User: The target is bacterial ribosome-binding factor A, or possibly one domain of it. Where does this 67-residue minibinder sit on it?

Target: MPTQRMRQINSLLRDYFATAFMRLVELPPGVVVSVTKVHTTADLHYSTVFLSIVPDDQAGSTLQLIQKHTLDIIHDVVDHITFRSVPRFRFVLDDTERKAAQIERLLDSLPKIE

Starting binder: DEKVPTYILARMSPSQAEELKRLLREHGLGGVELKMEENGILLFSAEKASRKTVRLIRRLVREVAAQ

The predicted pose of the binder on its target:
């Protein structure tokens, strides 16, 4: 289980990355990006930033747009942190909300049971 | 019903942001934190919202952002 310190680190990074995306990435109209989770290893060497992007047919291109700005985004984030070590960051798509929405649509389509 | 902190970003004009605020209030979500920057991107933290509530907010954001 993550420690209180690691939960605080992940929460700060989530805030910093959301802010950096807001400043540095021009999203296409109609595209919505969510920073759903940040997971950082306890040794602070690696950190994964999970993104949910809709609509699905623009998720890959939008992720590529974010990845194109990786160095600028990381630079902006690092200026705000006082960590002794700077993790290697990566951005990945999070399918959790897409899968949950599929399950809920399926459940909503079932006949009511009386 | 795990509460997961989430930030939602979309490109919006000031008029789109006002429409989103109206829609959120109509759905009982008038207390949701909204932030507007120079490029019109909307930032939201969902630290106290259910996943179903976050999905509703994302749908409303997408609908307004597509206008």
């Amino acid at each position: 289980m993550p420690t209180q310190r690691m939960r605080q680190i992940n929460s700060l990074l989530r805030d910093y990355f959301a802010t950096a995306f807001m400043r540095l990435v021009e999203l296409p109209p109609g595209v919505v990006v969510s920073v759903t989770k940040v997971h950082t290893t306890a040794d602070l060497h690696y950190s994964t930033v999970f993104l949910s992007i809709v609509p699905d047919d623009q998720a890959g291109s939008t992720l590529q747009l974010i990845q194109k700005h990786t160095l600028d985004i990381i630079h902006d984030v690092v200026d705000h942190i006082t960590f002794r070590s700077v993790p290697r960051f990566r951005f990945v798509l999070d399918d959790t909300e897409r899968k949950a929405a599929q399950i809920e649509r399926l459940l909503d389509s079932l006949p009511k049971i009386e | 019903d795990e509460k997961v902190p989430t930030y939602i970003l979309a490109r919006m004009s000031p008029s789109q942001a006002e429409e989103l605020k109206r829609l959120l209030r109509e759905h009982g979500l008038g207390g949701v934190e909204l932030k507007m920057e120079e490029n019109g991107i909307l930032l939201f933290s969902a630290e106290k919202a259910s996943r179903k509530t976050v999905r509703l907010i994302r749908r409303l954001v997408r609908e307004v952002a597509a206008q």

Advisor: The binder's first strand pairs with the target strand at Val33 and Val35, beside a target helix bearing Arg14, Asp15, Ala18, Phe21 and Met22. The binder's second helix meets target Val32, Ser34 and Glu104. All structures and binding effects here are computed predictions, with no laboratory measurement behind them.

User: What comes of giving the binder serine in place of Val4, tryptophan in place of Leu9, phenylalanine in place of Arg62 and threonine in place of Ala65?

Advisor: Leu9, on the first strand, rests against target Phe21, Met22 and Val33, and Arg62 against target Val32 and Val54; the others make glancing contact. Predicted affinity falls. Trp9 reaches additional target residues, including Val25 and Leu27, while Phe62 trades target Val54 for Pro55. Wider contact need not mean a better fit.

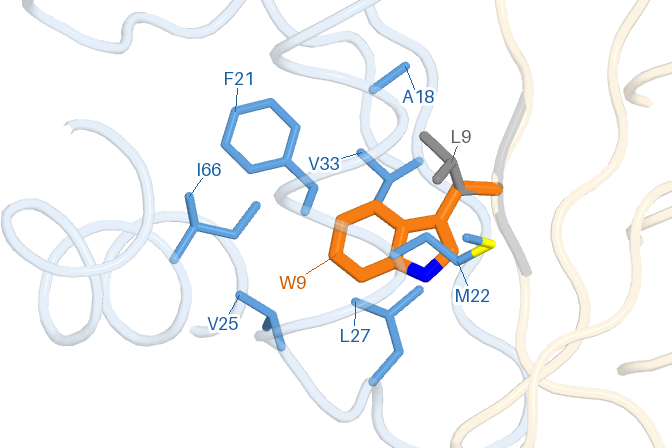
Tryptophan (orange) in place of binder Leu9 (gray), with target residues including Phe21, Met22 and Leu27 in blue. Each close-up shows one of several predicted models, with close polar atoms joined by dashes; a bond that most other predictions lack is treated as absent in the text.

User: And tryptophan in place of Tyr7, phenylalanine in place of Leu9, asparagine in place of Glu47 and tyrosine in place of Arg55?

Advisor: Tyr7, on Leu9's strand, lies against target Arg14, Asp15 and Ala18. Glu47 grazes target Ser11, and Arg55 forms a salt bridge with target Glu104. Predicted binding is reduced. Trp7 keeps tyrosine's contacts, but Phe9 exchanges packing against target Val33 for Leu27, and the salt bridge disappears. Either loss could matter.

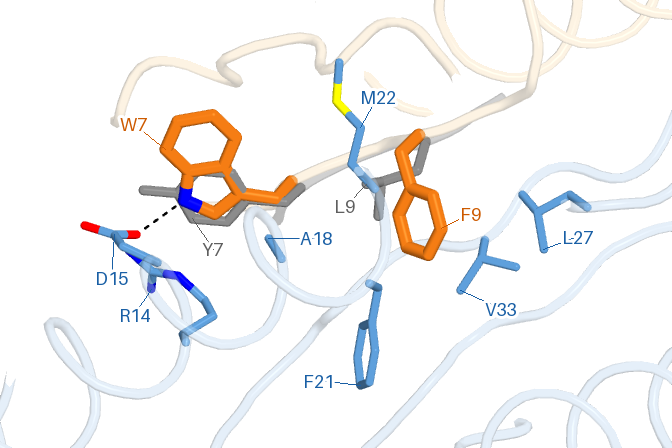
Phenylalanine and tryptophan in place of binder Leu9 and Tyr7, near target Arg14, Phe21 and Met22.

User: What about proline in place of Asn39, with lysine in place of Arg58, Val61 and Arg62?

Advisor: Loop residue Asn39 hydrogen-bonds to target Met22's backbone. On the helix, Arg58 bonds to target Ser34, and the other two cover target Val32. Predicted affinity falls sharply. No reliable bound arrangement emerges, so contacts cannot explain why.

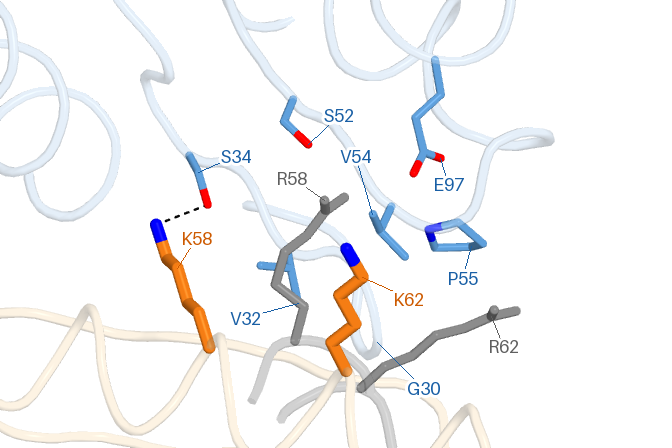
Lysine in place of binder Arg58 and Arg62, with target Val32, Ser34 and Val54.

User: Histidine in place of Tyr7, methionine in place of Arg11, and leucine in place of Arg55 and Arg58?

Advisor: Arg11 brushes target Leu27; the others make polar contacts with target Asp15, Glu104 and Ser34. This variant is predicted to bind worse. His7 hydrogen-bonds to target Arg14 and Asp15, and Met11 meets target Glu26, but the leucines cannot keep the arginines' polar links, which may outweigh those contacts.

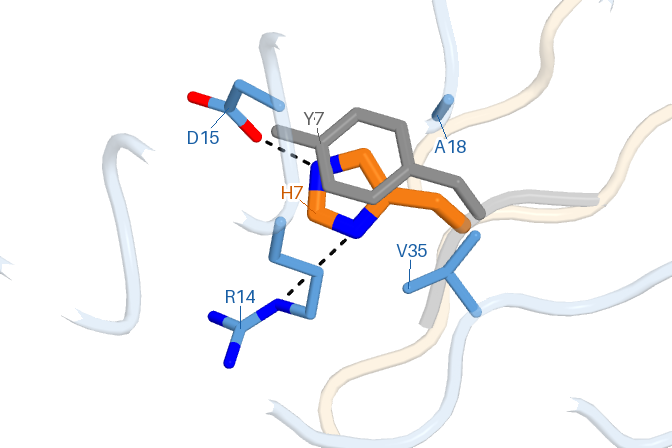
Histidine in place of binder Tyr7, beside target Arg14, Asp15 and Ala18.

User: How about arginine in place of Pro5 and leucine in place of Ala65?

Advisor: Pro5, on the first strand, leans on target Arg14, and helical Ala65 skims target Gly30. Predicted binding is essentially unchanged. Arg5 makes a backbone hydrogen bond with Arg14 and Leu65 settles against Gly30, apparently to little net effect.

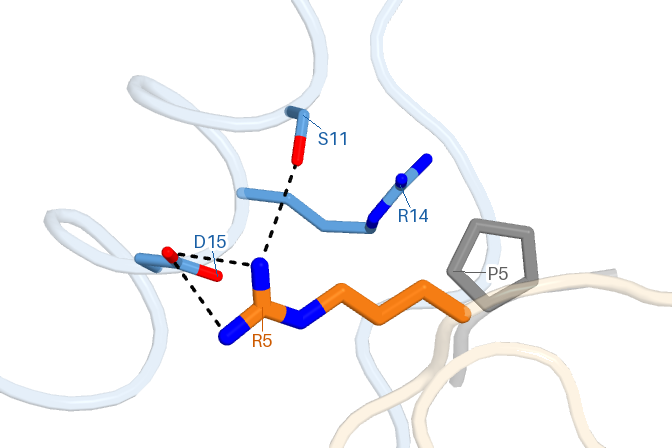
Arginine in place of binder Pro5, near target Ser11, Arg14 and Asp15.

User: Lysine in place of Pro5, with aspartate in place of Tyr7?

Advisor: Both original residues touch target Arg14, and Tyr7 hydrogen-bonds to target Asp15. Predicted affinity stays about level. Lys5 forms a salt bridge with Asp15 but sits near positive Arg14, while Asp7 lies near negative Asp15. Attraction and repulsion may cancel.

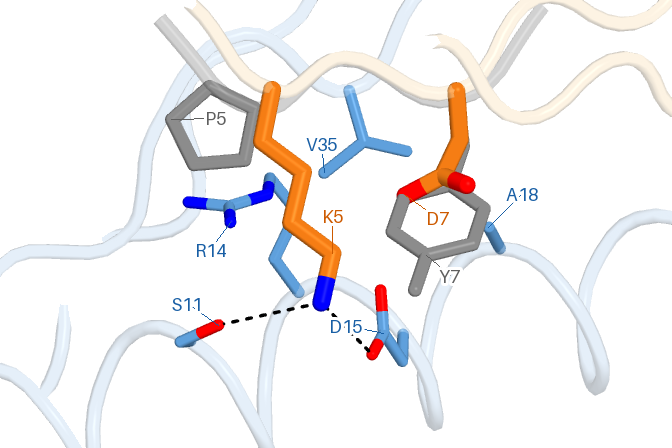
Lysine and aspartate in place of binder Pro5 and Tyr7, with target Arg14 and Asp15.

User: What does valine in place of both Thr6 and Gly40 do?

Advisor: Thr6 lightly touches the target strand, and Gly40, on the third strand, has no lasting contact. Predicted affinity rises greatly, and this variant becomes the parent sequence. Val40 packs against target Met22, whereas Val6 has no steady partner. Covering the nonpolar methionine plausibly helps, as might valine's preference for strands, but neither substitution is tested alone.

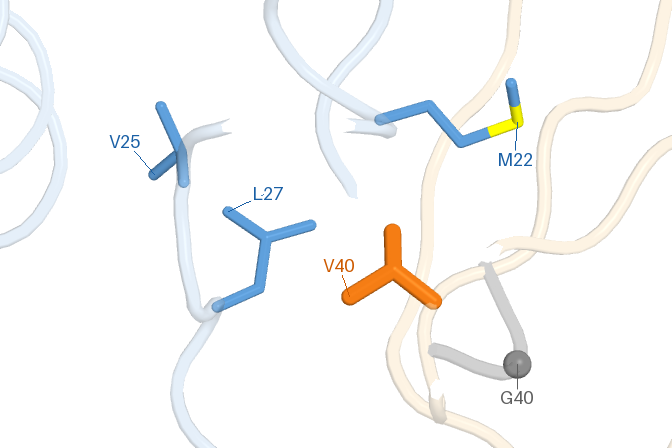
Valine in place of binder Gly40, near target Met22, Val25 and Leu27.

User: On that parent, alanine in place of Tyr7 and phenylalanine in place of Leu9?

Advisor: Together the original residues span the target helix from Arg14 to Met22. Predicted binding is greatly reduced. Ala7 loses target Asp15 and Ala18, and Phe9 leaves Met22 for target Leu27, probably leaving the helix poorly covered.

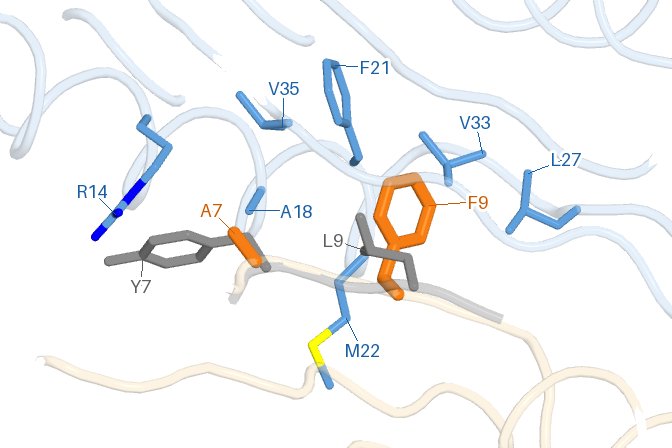
Alanine and phenylalanine in place of binder Tyr7 and Leu9, with target Ala18, Phe21 and Met22.

User: Phenylalanine in place of Arg11 and Leu42, glycine in place of Val40, and isoleucine in place of Val61?

Advisor: Arg11 now holds the target loop at Leu27 and Pro29, Val40 and Leu42 cover target Met22, and Val61 meets target Val32. The variant is predicted to bind far worse. It has no dependable placement, so disrupted packing around Met22 is only a guess.

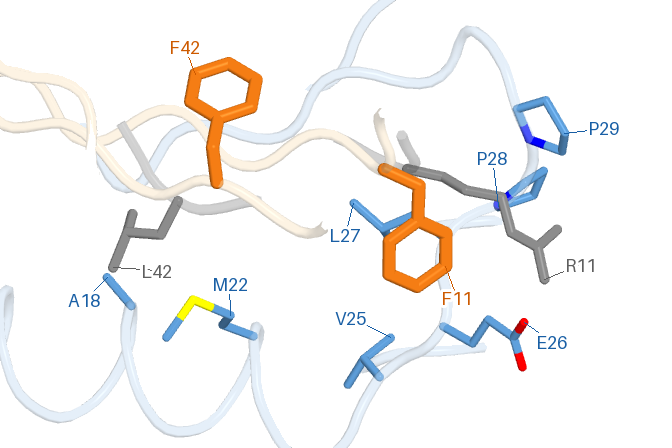
Phenylalanine in place of binder Arg11 and Leu42, with target Met22, Leu27 and Pro29.

User: And lysine in place of Arg11 with phenylalanine in place of Val61?

Advisor: Arg11 hydrogen-bonds to the backbone of target Leu27 and lies against target Pro29; Val61 touches target Val32. Predicted affinity falls steeply. Lys11 swaps those loop contacts for a salt bridge with target Glu26, and Phe61 still meets Val32. Lysine may grip the loop less well, or the ring may be too bulky.

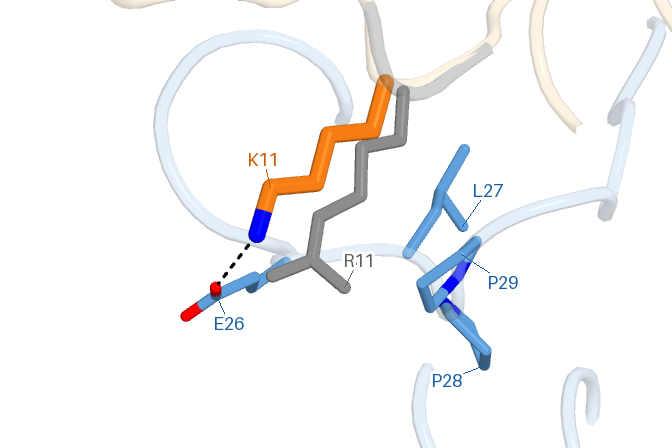
Lysine in place of binder Arg11, beside target Glu26, Leu27 and Pro29.

User: What about phenylalanine in place of Val4, asparagine in place of Pro5, arginine in place of Phe44 and glutamate in place of Arg58?

Advisor: Val4 and Phe44 lack steady partners, Pro5 touches target Arg14, and Arg58 now contacts target Ser52 and Val54. Predicted binding is improved, making this the parent sequence. Arg44, on the third strand, forms a salt bridge with target Asp15, and Asn5 a backbone hydrogen bond with Arg14. Glu58 bonds to target Ser34, despite the like charge of target Glu97 nearby, while Phe4 stays unengaged. The polar links may help collectively.

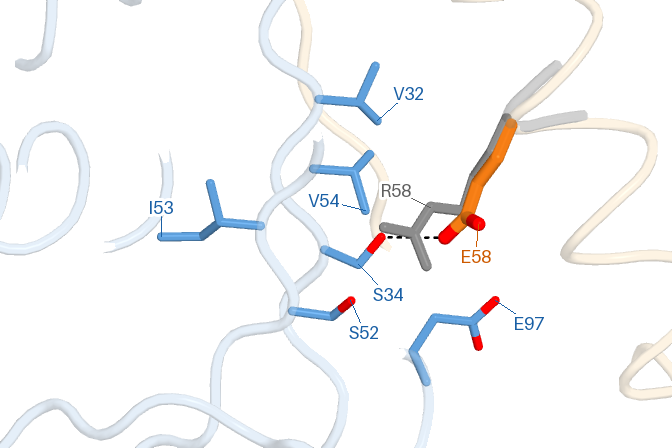
Glutamate in place of binder Arg58, with target Ser34, Ser52, Val54 and Glu97.

User: From there, isoleucine in place of Tyr7 and arginine in place of Lys52?

Advisor: Tyr7 covers target Arg14, Asp15 and Ala18, while helical Lys52 has no stable contact. These substitutions are expected to reduce affinity. Arg52 finds no partner either. Ile7 gives up Ala18 and packs against target Val35, suggesting that it covers the helix less well than a ring.

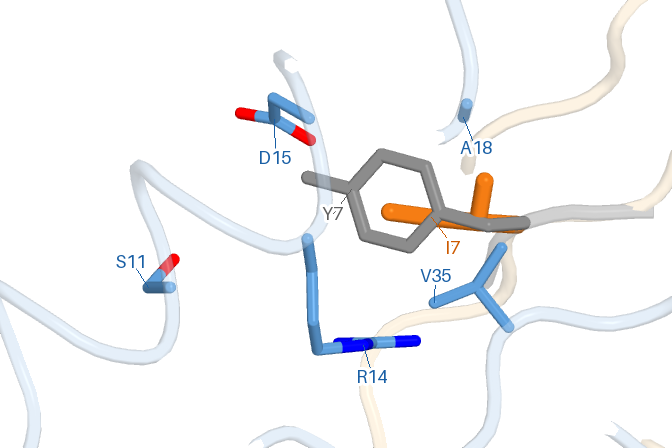
Isoleucine in place of binder Tyr7, near target Arg14, Ala18 and Val35.

User: Aspartate in place of Glu2, leucine in place of Phe4 and Val61, and isoleucine in place of Val6?

Advisor: Of these, only Val61 makes even light contact, at target Val32. Predicted affinity falls a long way. Leu61 packs against Val32, while binder Arg51 loses a salt bridge with target Glu97. The contacts hardly explain so large a drop.

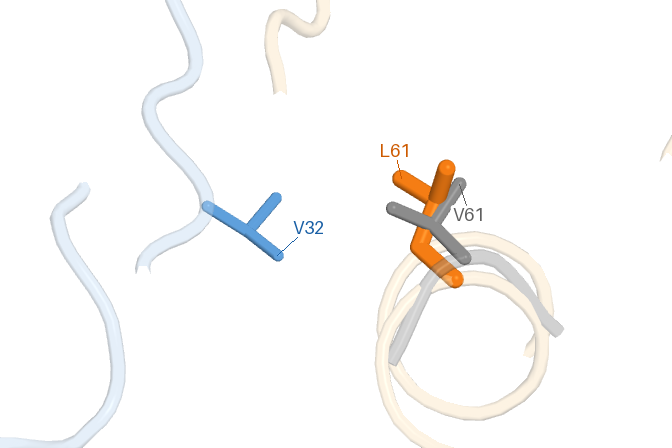
Leucine in place of binder Val61, beside target Val32.

User: How does arginine in place of Glu37 fare, with alanine in place of Ile41?

Advisor: Glu37, on the second strand, lies against target Met22 and Arg23; Ile41 has no steady contact in this parent. Predicted binding is about the same, so the parent stays. Arg37 keeps both contacts despite sharing Arg23's charge, and Ala41 remains unengaged. Packing may matter more than charge here.

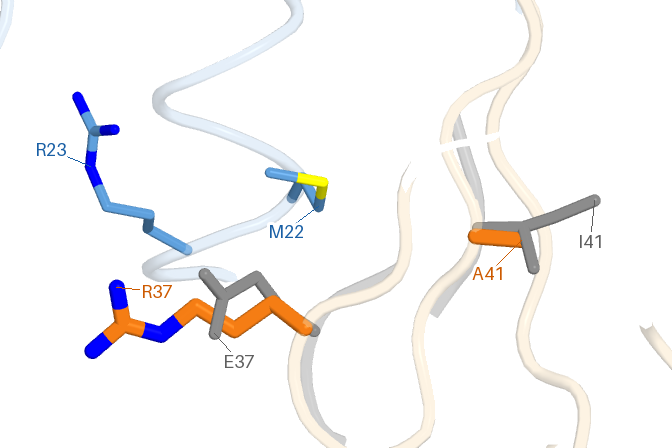
Arginine and alanine in place of binder Glu37 and Ile41, with target Met22 and Arg23.

User: Isoleucine in place of Tyr7, with threonine in place of Val61?

Advisor: Tyr7 lies along the target helix, and Val61 grazes target Val32. This variant is predicted to bind worse. Thr61 meets Val32, but Ile7 misses target Asp15 and Ala18. In both Ile7 variants, binder Leu9 also stops packing against target Val33, which points toward isoleucine as the problem.

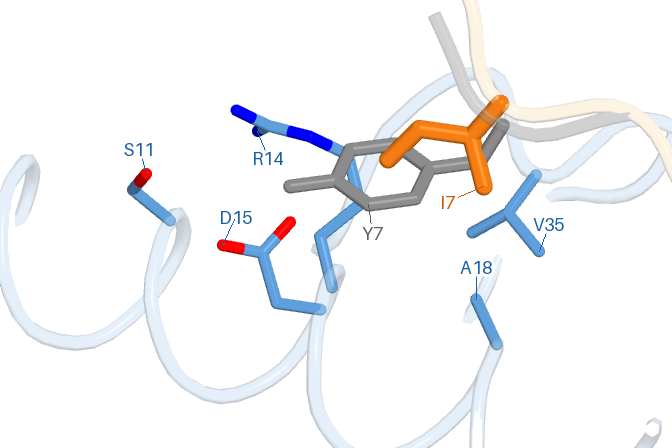
Isoleucine in place of binder Tyr7, with target Asp15, Ala18 and Val35.

User: And arginine in place of Leu9 with lysine in place of Leu42?

Advisor: These leucines cover target Ala18, Phe21, Met22 and Val33 between them. Predicted binding is severely reduced. No trustworthy complex emerges, perhaps because burying charges against this nonpolar patch is costly.

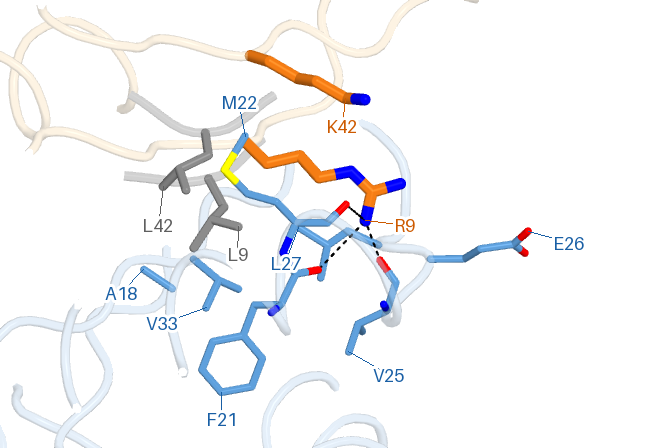
Arginine and lysine in place of binder Leu9 and Leu42, with target Ala18, Phe21 and Met22.

User: Which design is best overall?

Advisor: It is the parent sequence carrying Phe4, Asn5, Val6, Val40, Arg44 and Glu58, predicted to bind far better than the starting binder, with a confidently modelled interface.

Final binder: DEKFNVYILARMSPSQAEELKRLLREHGLGGVELKMEENVILLRSAEKASRKTVRLIERLVREVAAQ

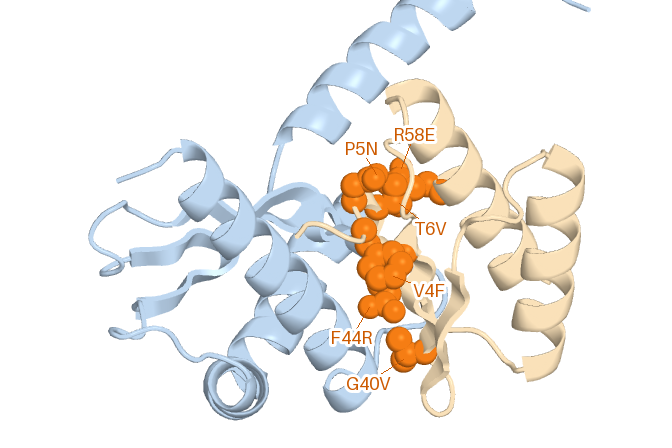
The final complex, with the target pale blue, the binder pale orange and side chains that differ from the start as orange spheres.

User: So what does this target want from a binder?

Advisor: The predictions favor a strand paired with target Val33 and Val35, carrying tyrosine at binder position 7 and leucine at 9. They also favor aliphatic cover for target Met22, from binder Val40 and Leu42. Polar links surround that core: binder Arg11 to the target loop at Glu26 and Leu27, Arg44 to target Asp15, Glu58 to target Ser34, and Arg51 and Arg55 to the acidic target helix bearing Glu97 and Glu104.

They disfavor aromatics at binder position 9, charges at 9 and 42, alanine or isoleucine at 7, and replacing Arg11, Arg55 or Val61. Because the substitutions come in groups, each single-position preference remains an inference.